Substitutions in a minibinder against an Acinetobacter H-NS-like domain

The target is the DNA-binding protein H-NS-like C-terminal domain-containing protein from Acinetobacter.

Target sequence: MDYQIKKGGWYFNPKRETNKWNGVGPRPIWFKEILENGLNPDDFFVLETPEDKKIKDAFEAQIKQSFPRKS

Starting binder sequence: SMLDSFAQSVVDDTEDAFDAMAKALGGASDGEKEAMKAKIRDTVRDFAANTPGATLPKNKSIIEDVIREFLASL

Co-folded model of the target and the binder:
């Protein structure tokens, strides 16, 4: 069965919640283990809320302001 | 303080990304790596002071992910 990678959110590692993946790029080893164990990755997927996006965007802006481009 | 402890925990939990950055930038000195960690920590502290709920575990994970992406982009 082809599992369809979800977008607009984050998969988290049930064994360590600080491990997360937004579905872009290579699958993490822990993500492959979820599939191998017969679990459904959807159970560990959390949609990015408008509040989550606000946090992400606001912190990105602040970190870029703290580290202006060298060129 | 509670914000200082939060900011330090973010830096501690992203230590591998700081190590990778230092290696990728041609073996930046320990001083340069520590200066980056201190500036990131201060940025996190200031952000958390101005952003209600930033210290919630879900938001901490978001902040850490942004730090990792930022450091990888250097």
């Amino acid at each position: 069965m082809d599992y369809q990678i979800k977008k607009g959110g984050w998969y988290f590692n049930p064994k360590r919640e600080t491990n997360k993946w937004n579905g872009v790029g290579p699958r993490p080893i822990w993500f492959k283990e979820i599939l191998e164990n017969g679990l459904n990755p959807d159970d560990f997927f959390v949609l990015e809320t408008p509040e989550d996006k606000k946090i992400k965007d606001a912190f990105e802006a602040q970190i870029k302001q703290s580290f202006p481009r060298k060129s | 303080s509670m914000l200082d402890s939060f900011a330090q925990s973010v830096v501690d939990d992203t230590e591998d990304a700081f190590d990778a950055m230092a290696k990728a930038l041609g073996g930046a000195s320990d001083g340069e790596k520590e200066a980056m960690k201190a500036k990131i920590r201060d940025t996190v502290r200031d952000f958390a002071a101005n952003t209600p709920g930033a210290t919630l575990p879900k938001n901490k994970s978001i902040i850490e992910d942004v730090i990792r992406e930022f450091l990888a982009s250097l």

All structures and binding outcomes here are computed predictions, with no affinity measurements behind them.

Within the binder, changing lysine 39 to alanine, serine 61 to asparagine and glutamate 64 to alanine has little effect on predicted affinity. Ala39, in helix 2, stays against target Phe67 but loses the lysine's packing and backbone hydrogen bond with target Ser66. In helix 3, Asn61 loses contact with target Lys20, and position 64 makes no steady contact either way. The lost interactions appear dispensable here, and the parent sequence is kept.

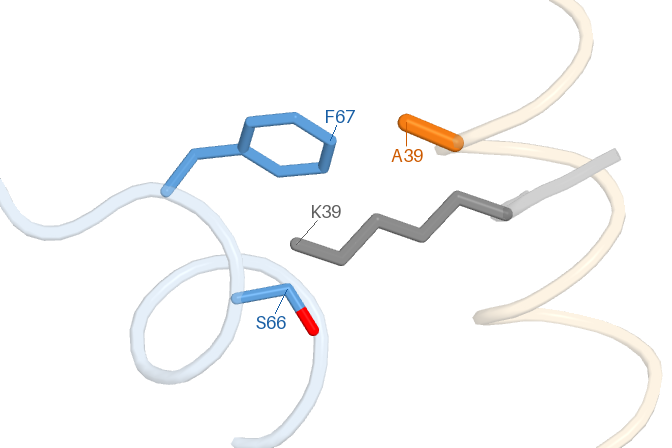
Lysine 39 to alanine beside target Ser66 and Phe67, with the old side chain gray, the new one orange and target residues blue. These views use one predicted model apiece and draw its polar contacts as dashes; the description keeps to bonds found in a majority of the models.

With lysine 39 to methionine, predicted binding holds steady. Methionine likewise touches target Phe67 without engaging Ser66, suggesting that the charge at this position matters little.

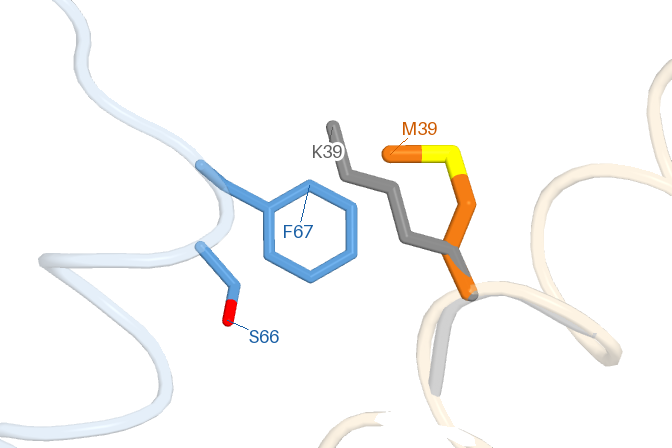
Lysine 39 to methionine near target Ser66 and Phe67, with the old binder laid onto the new pose.

Valine 66 to isoleucine leaves modelled binding essentially unchanged. The larger helix 3 side chain keeps target Phe59 and Glu60 and also reaches Lys56, while binder Glu69 gains a hydrogen bond to target Asn22. These additions bring no clear benefit, and the substitution is not retained.

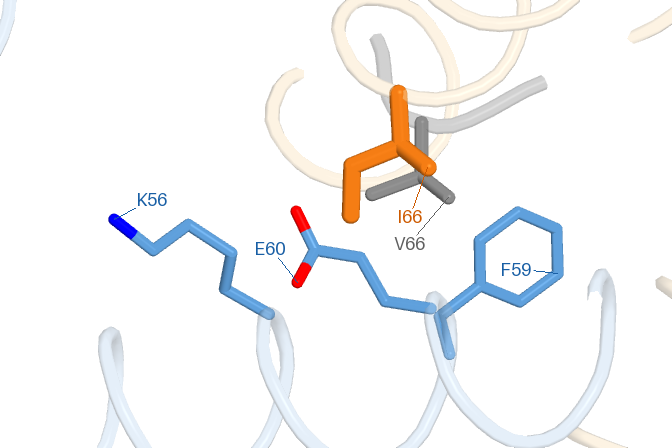
Valine 66 to isoleucine with target Lys56, Phe59 and Glu60.

Lysine 39 to glutamine is expected to put the binder on par with the parent sequence. The neutral amide preserves the hydrogen bond to the backbone of target Ser66 and the contact with Phe67, giving up only the packing on Ser66.

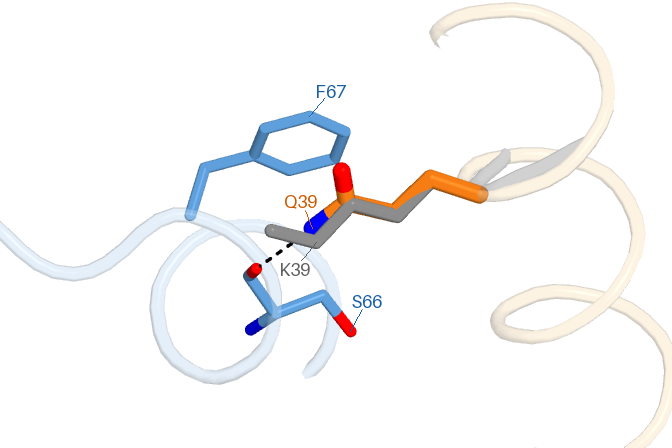
Lysine 39 to glutamine near target Ser66 and Phe67, with the old binder laid onto the new pose.

Combining methionine 36 to alanine, lysine 39 to arginine and glutamate 64 to alanine does not appreciably alter predicted affinity. Arginine reproduces the lysine's contacts, Ala36 still touches target Phe67, and Ala64 makes no steady contact. Binder Phe70 additionally meets target Lys64. This part of helix 2 seems permissive, and the starting design remains the parent sequence.

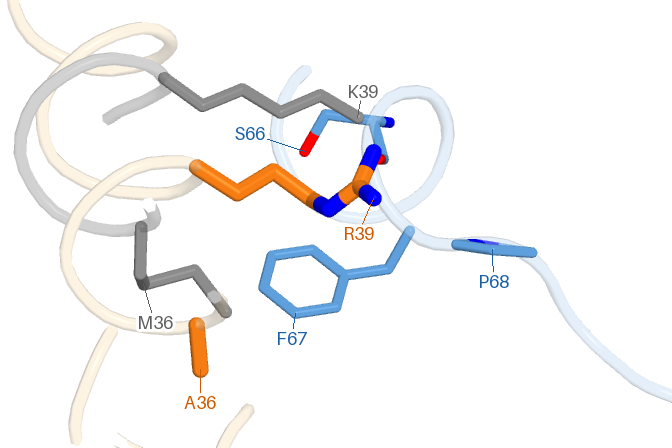
Lysine 39 to arginine and methionine 36 to alanine with target Ser66, Phe67 and Pro68.

With aspartate 65 to serine and valine 66 to isoleucine, predicted binding improves. Asp65 only grazes target Trp10 and Lys20, whereas Ser65 packs against Trp10; Ile66 again extends to target Lys56. Because isoleucine alone is neutral, the gain probably depends on serine, alone or in combination. A small uncharged residue may sit more easily against an aromatic ring than a carboxylate does. Both substitutions enter the parent sequence.

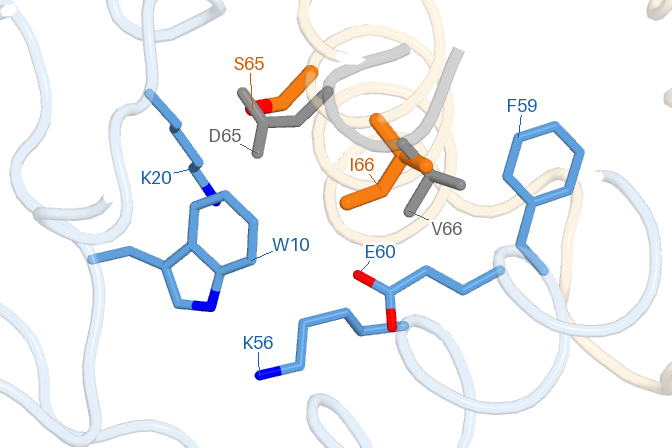
Valine 66 to isoleucine and aspartate 65 to serine with target Trp10, Lys20, Lys56, Phe59 and Glu60.

Serine 61 to alanine leaves computed binding about the same. Alanine touches target Thr18 as well as Lys20, and binder Ala72 meets target Pro26. The hydroxyl appears unnecessary in this background, but removing it gains nothing, so serine stays.

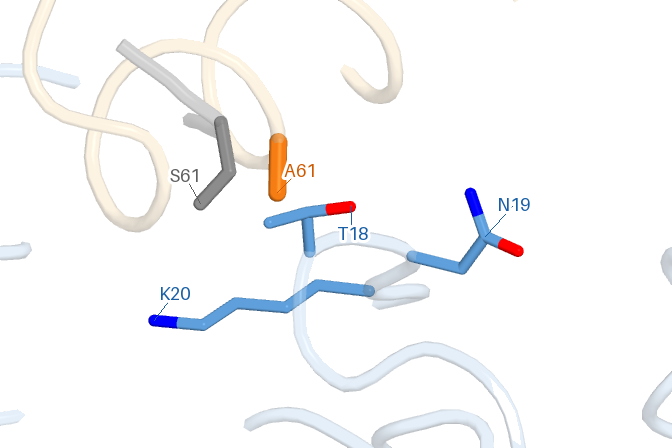
Serine 61 to alanine with target Thr18, Asn19 and Lys20.

Isoleucine 66 to leucine yields a variant predicted to match the parent sequence. Leucine keeps target Lys56 and Phe59 but loses Glu60. The different branching is tolerated in this setting, though it is not adopted.

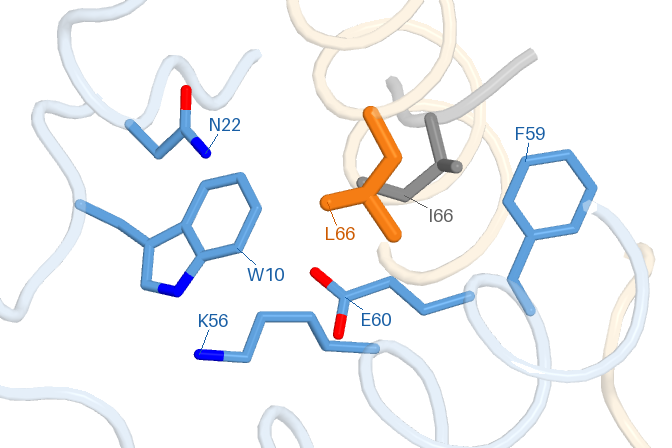
Isoleucine 66 to leucine with target Trp10, Asn22, Lys56, Phe59 and Glu60.

Changing phenylalanine 47 to tyrosine, isoleucine 62 to methionine and isoleucine 66 to histidine sharply decreases predicted affinity. The complex cannot be modelled reliably, so the new contacts are unknown. In the parent sequence, Phe47 covers target Ile55, Ala58, Phe59 and Gln62, Ile62 lies against Trp10, Asp52, Ile55 and Lys56, and Ile66 adjoins Phe59. Adding polarity and reshaping this largely nonpolar core plausibly disrupts it, but no single substitution can be blamed.

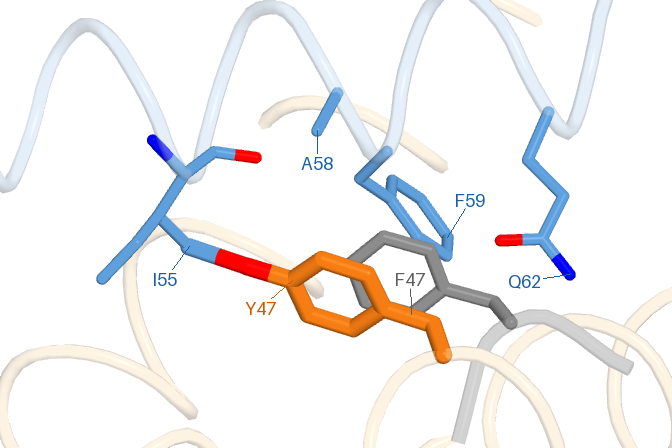
Phenylalanine 47 to tyrosine with target Ile55, Ala58, Phe59 and Gln62.

With valine 44 to lysine and phenylalanine 70 to leucine, predicted binding deteriorates greatly. Again, no dependable binding arrangement emerges. Val44 ordinarily rests on target Phe59, and Phe70 on target Ile63 and Phe67. Burying a charge, shrinking an aromatic side chain, or both could account for the loss.

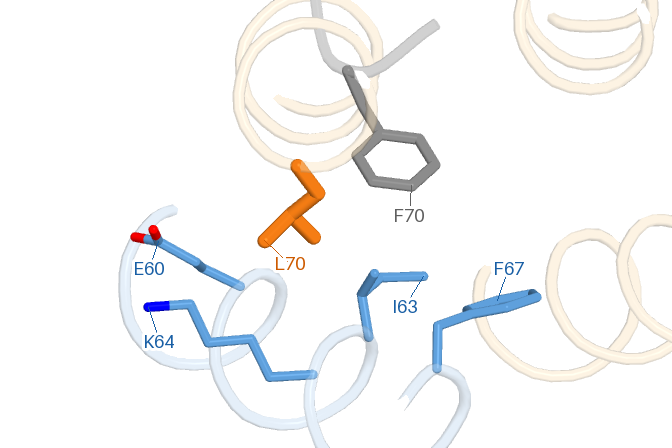
Phenylalanine 70 to leucine with target Glu60, Ile63, Lys64 and Phe67.

Isoleucine 66 to phenylalanine weakens modelled binding. The ring keeps target Phe59 and Glu60 but trades Lys56 for Ile63, and binder Glu69 gains a hydrogen bond to target Asn22. Since valine also lacks the Lys56 contact without penalty, the ring's bulk is the likelier cause.

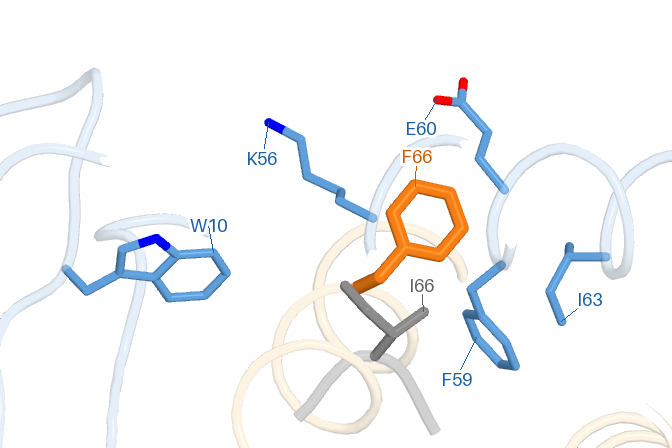
Isoleucine 66 to phenylalanine with target Trp10, Lys56, Phe59, Glu60 and Ile63.

Glutamate 69 to glutamine is expected to make the binder superior to the parent sequence. Glutamate only brushes target Asn22 and Val24, whereas glutamine packs on Val24. Binder Ser61 and Ala72 also pick up target Thr18 and Pro26, respectively. Glu69 lies near target Glu60 in the starting design, so removing its charge may relieve repulsion as well as ease nonpolar contact. Gln69 is carried forward.

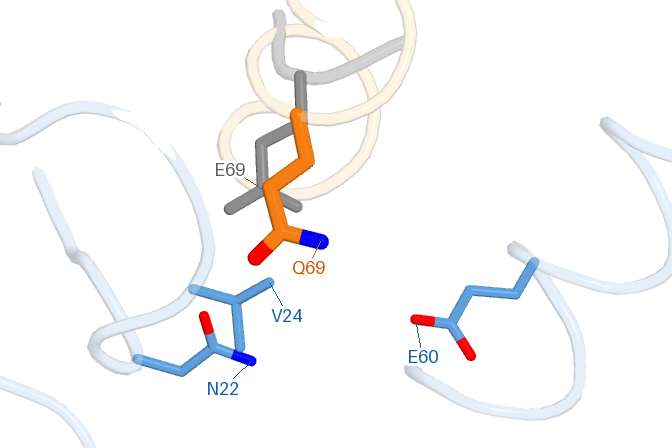
Glutamate 69 to glutamine with target Asn22, Val24 and Glu60.

The aspartate 13 to glutamate change increases predicted affinity. Asp13, in helix 1, has no steady target contact, while Glu13 forms a salt bridge with target Arg16, presumably because an extra methylene lengthens its reach. Binder Lys58 also gains a backbone hydrogen bond with target Lys20. Glu13 joins the parent sequence.

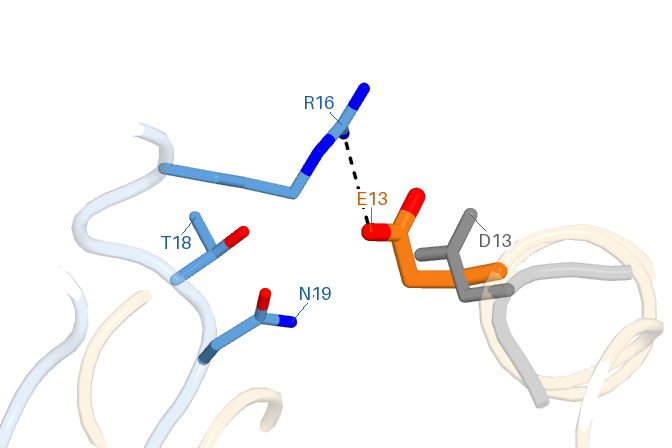
Aspartate 13 to glutamate with target Arg16, Thr18 and Asn19.

With lysine 39 to glutamine, aspartate 46 to asparagine and lysine 58 to serine, computed binding improves. Gln39 keeps the lysine's contacts, and position 46 remains at the fringe of target Gln62. Ser58 packs on target Thr18 and hydrogen-bonds to Lys20. Binder Ala17, Pro57 and Ser61 gain target Pro26, Thr18 and Asn19, respectively, while Ala72 leaves Pro26. The shorter residue at 58 may let helix 3 settle against the target loop, although its effect is not isolated. All three substitutions are carried forward.

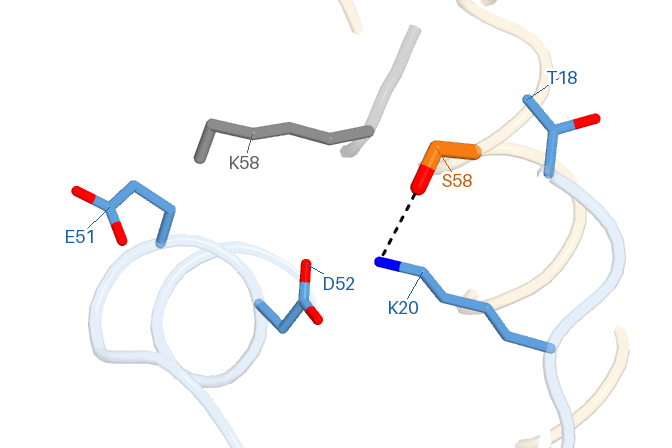
Lysine 58 to serine with target Thr18, Lys20, Glu51 and Asp52.

Serine 61 to aspartate together with isoleucine 63 to leucine greatly weakens predicted binding. Ser61 now hydrogen-bonds to the backbone of target Thr18 and Lys20, but Asp61 has no steady contact. Leu63 still touches target Phe59. Binder Pro57 and Ser58 lose target Thr18, and Ala17 loses Pro26. A larger, charged residue may not fit against the loop, though leucine could also contribute.

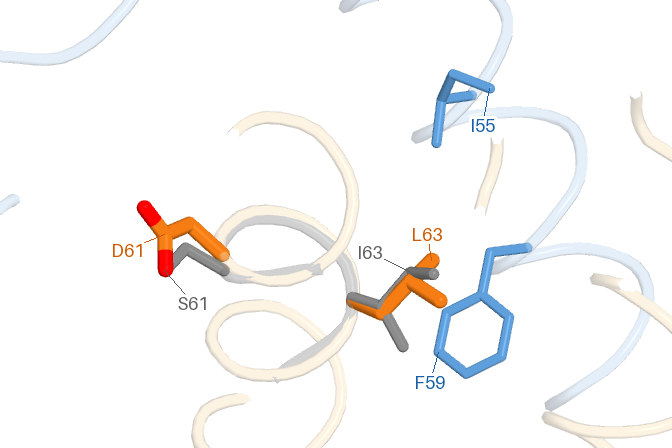
Serine 61 to aspartate and isoleucine 63 to leucine near target Ile55 and Phe59, with the old binder laid onto the new pose.

Asparagine 59 to aspartate is expected to make the binder far inferior to the parent sequence. Asn59 packs on target Ile55, and the variant yields no trustworthy complex. As the two side chains are similar in size, the likely cost is a negative charge beside a nonpolar residue, a helical turn from target Asp52.

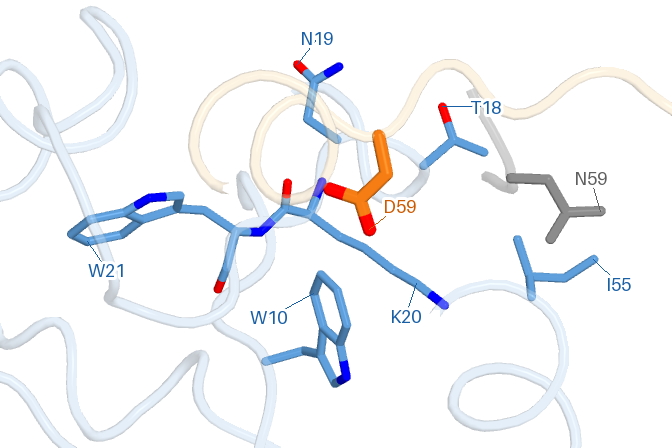
Asparagine 59 to aspartate near target Trp10, Thr18, Asn19, Lys20, Trp21 and Ile55, with the variant laid onto the earlier design's pose.

Changing phenylalanine 47 to tyrosine, arginine 68 to tyrosine and phenylalanine 70 to histidine sharply decreases predicted affinity. Tyr47 and His70 keep their predecessors' partners, though both add polarity at nonpolar sites. Tyr68 loses the arginine's hydrogen bond to the backbone of target Pro26 and its packing on Pro28. Binder Ser58 also releases target Thr18 and Lys20, and Ala17 leaves Pro26. A looser hold on the loops may explain the decline, but the substitutions cannot be separated.

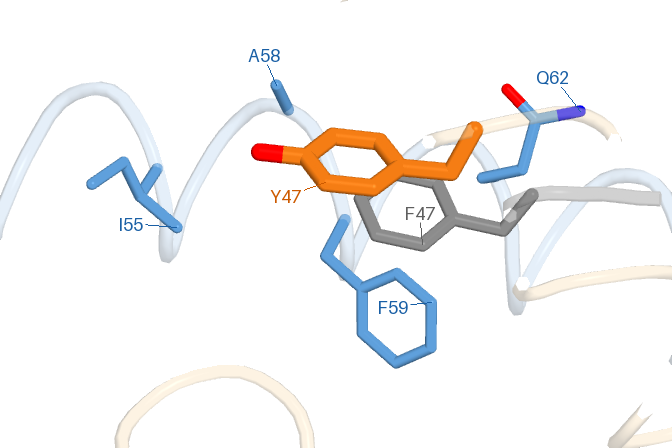
Phenylalanine 47 to tyrosine with target Ile55, Ala58, Phe59 and Gln62.

With isoleucine 66 to leucine in the current parent sequence, predicted binding deteriorates greatly. Leucine retains target Lys56, Phe59 and Glu60, so its own contacts do not explain the result. Elsewhere, binder Ala17, Ser58 and Ser65 lose packing on target Pro26, Thr18 and Trp21, respectively. The same substitution is neutral in the earlier background, suggesting that a closer fit to the loops leaves less room for changes in shape.

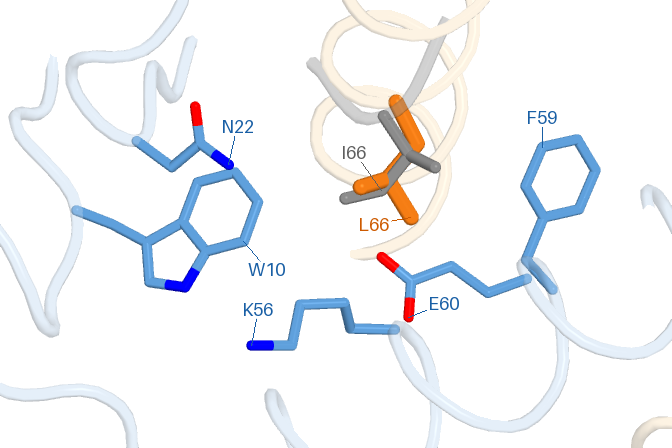
Isoleucine 66 to leucine with target Trp10, Asn22, Lys56, Phe59 and Glu60.

The best design overall carries Glu13, Gln39, Asn46, Ser58, Ser65, Ile66 and Gln69. It is predicted to bind far better than the starting design, with a confidently modelled interface, although the salt bridge from Glu13 is no longer among its contacts.

Final binder sequence: SMLDSFAQSVVDETEDAFDAMAKALGGASDGEKEAMKAQIRDTVRNFAANTPGATLPSNKSIIESIIRQFLASL

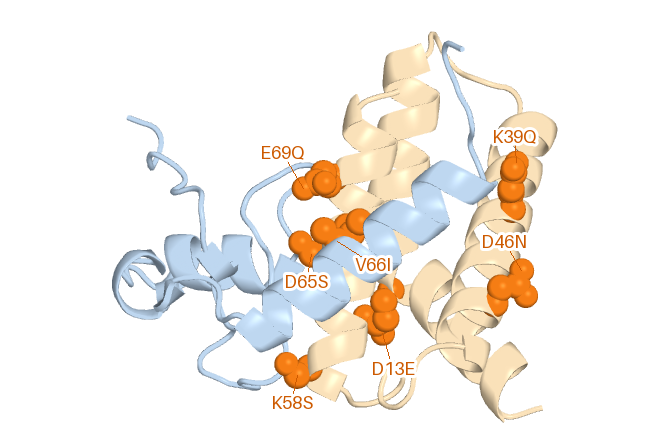
The whole final complex, with the target pale blue, the binder pale orange and side chains that differ from the start shown as orange spheres.

The predictions favor a nonpolar core against the target helix. Binder Val44, Phe47, Ile63, Ile66 and Ile67 surround target Phe59, Ile62 spans target Trp10 and Ile55, and Met36, Ile40 and Phe70 cover target Phe67. Beside this core, binder Thr43 hydrogen-bonds to target Ser66, while position 39 accepts varied side chains. Against the target loop from Thr18 to Asn22, they favor small, neutral hydrogen-bonding residues, with serine at binder positions 58, 61 and 65. They also favor neutral amides at 59 and 69, the latter hydrogen-bonding to target Asn22 and Glu60, along with arginine at 68 to reach the Pro26 backbone and glutamate over aspartate at 13.

The predictions argue against aspartate at 59, phenylalanine at 66 and, once the loop contacts have formed, leucine at 66. Aspartate at 61 and added charge or polarity at 44, 47, 66 or 70 also appear best avoided, though that evidence comes only from combined substitutions.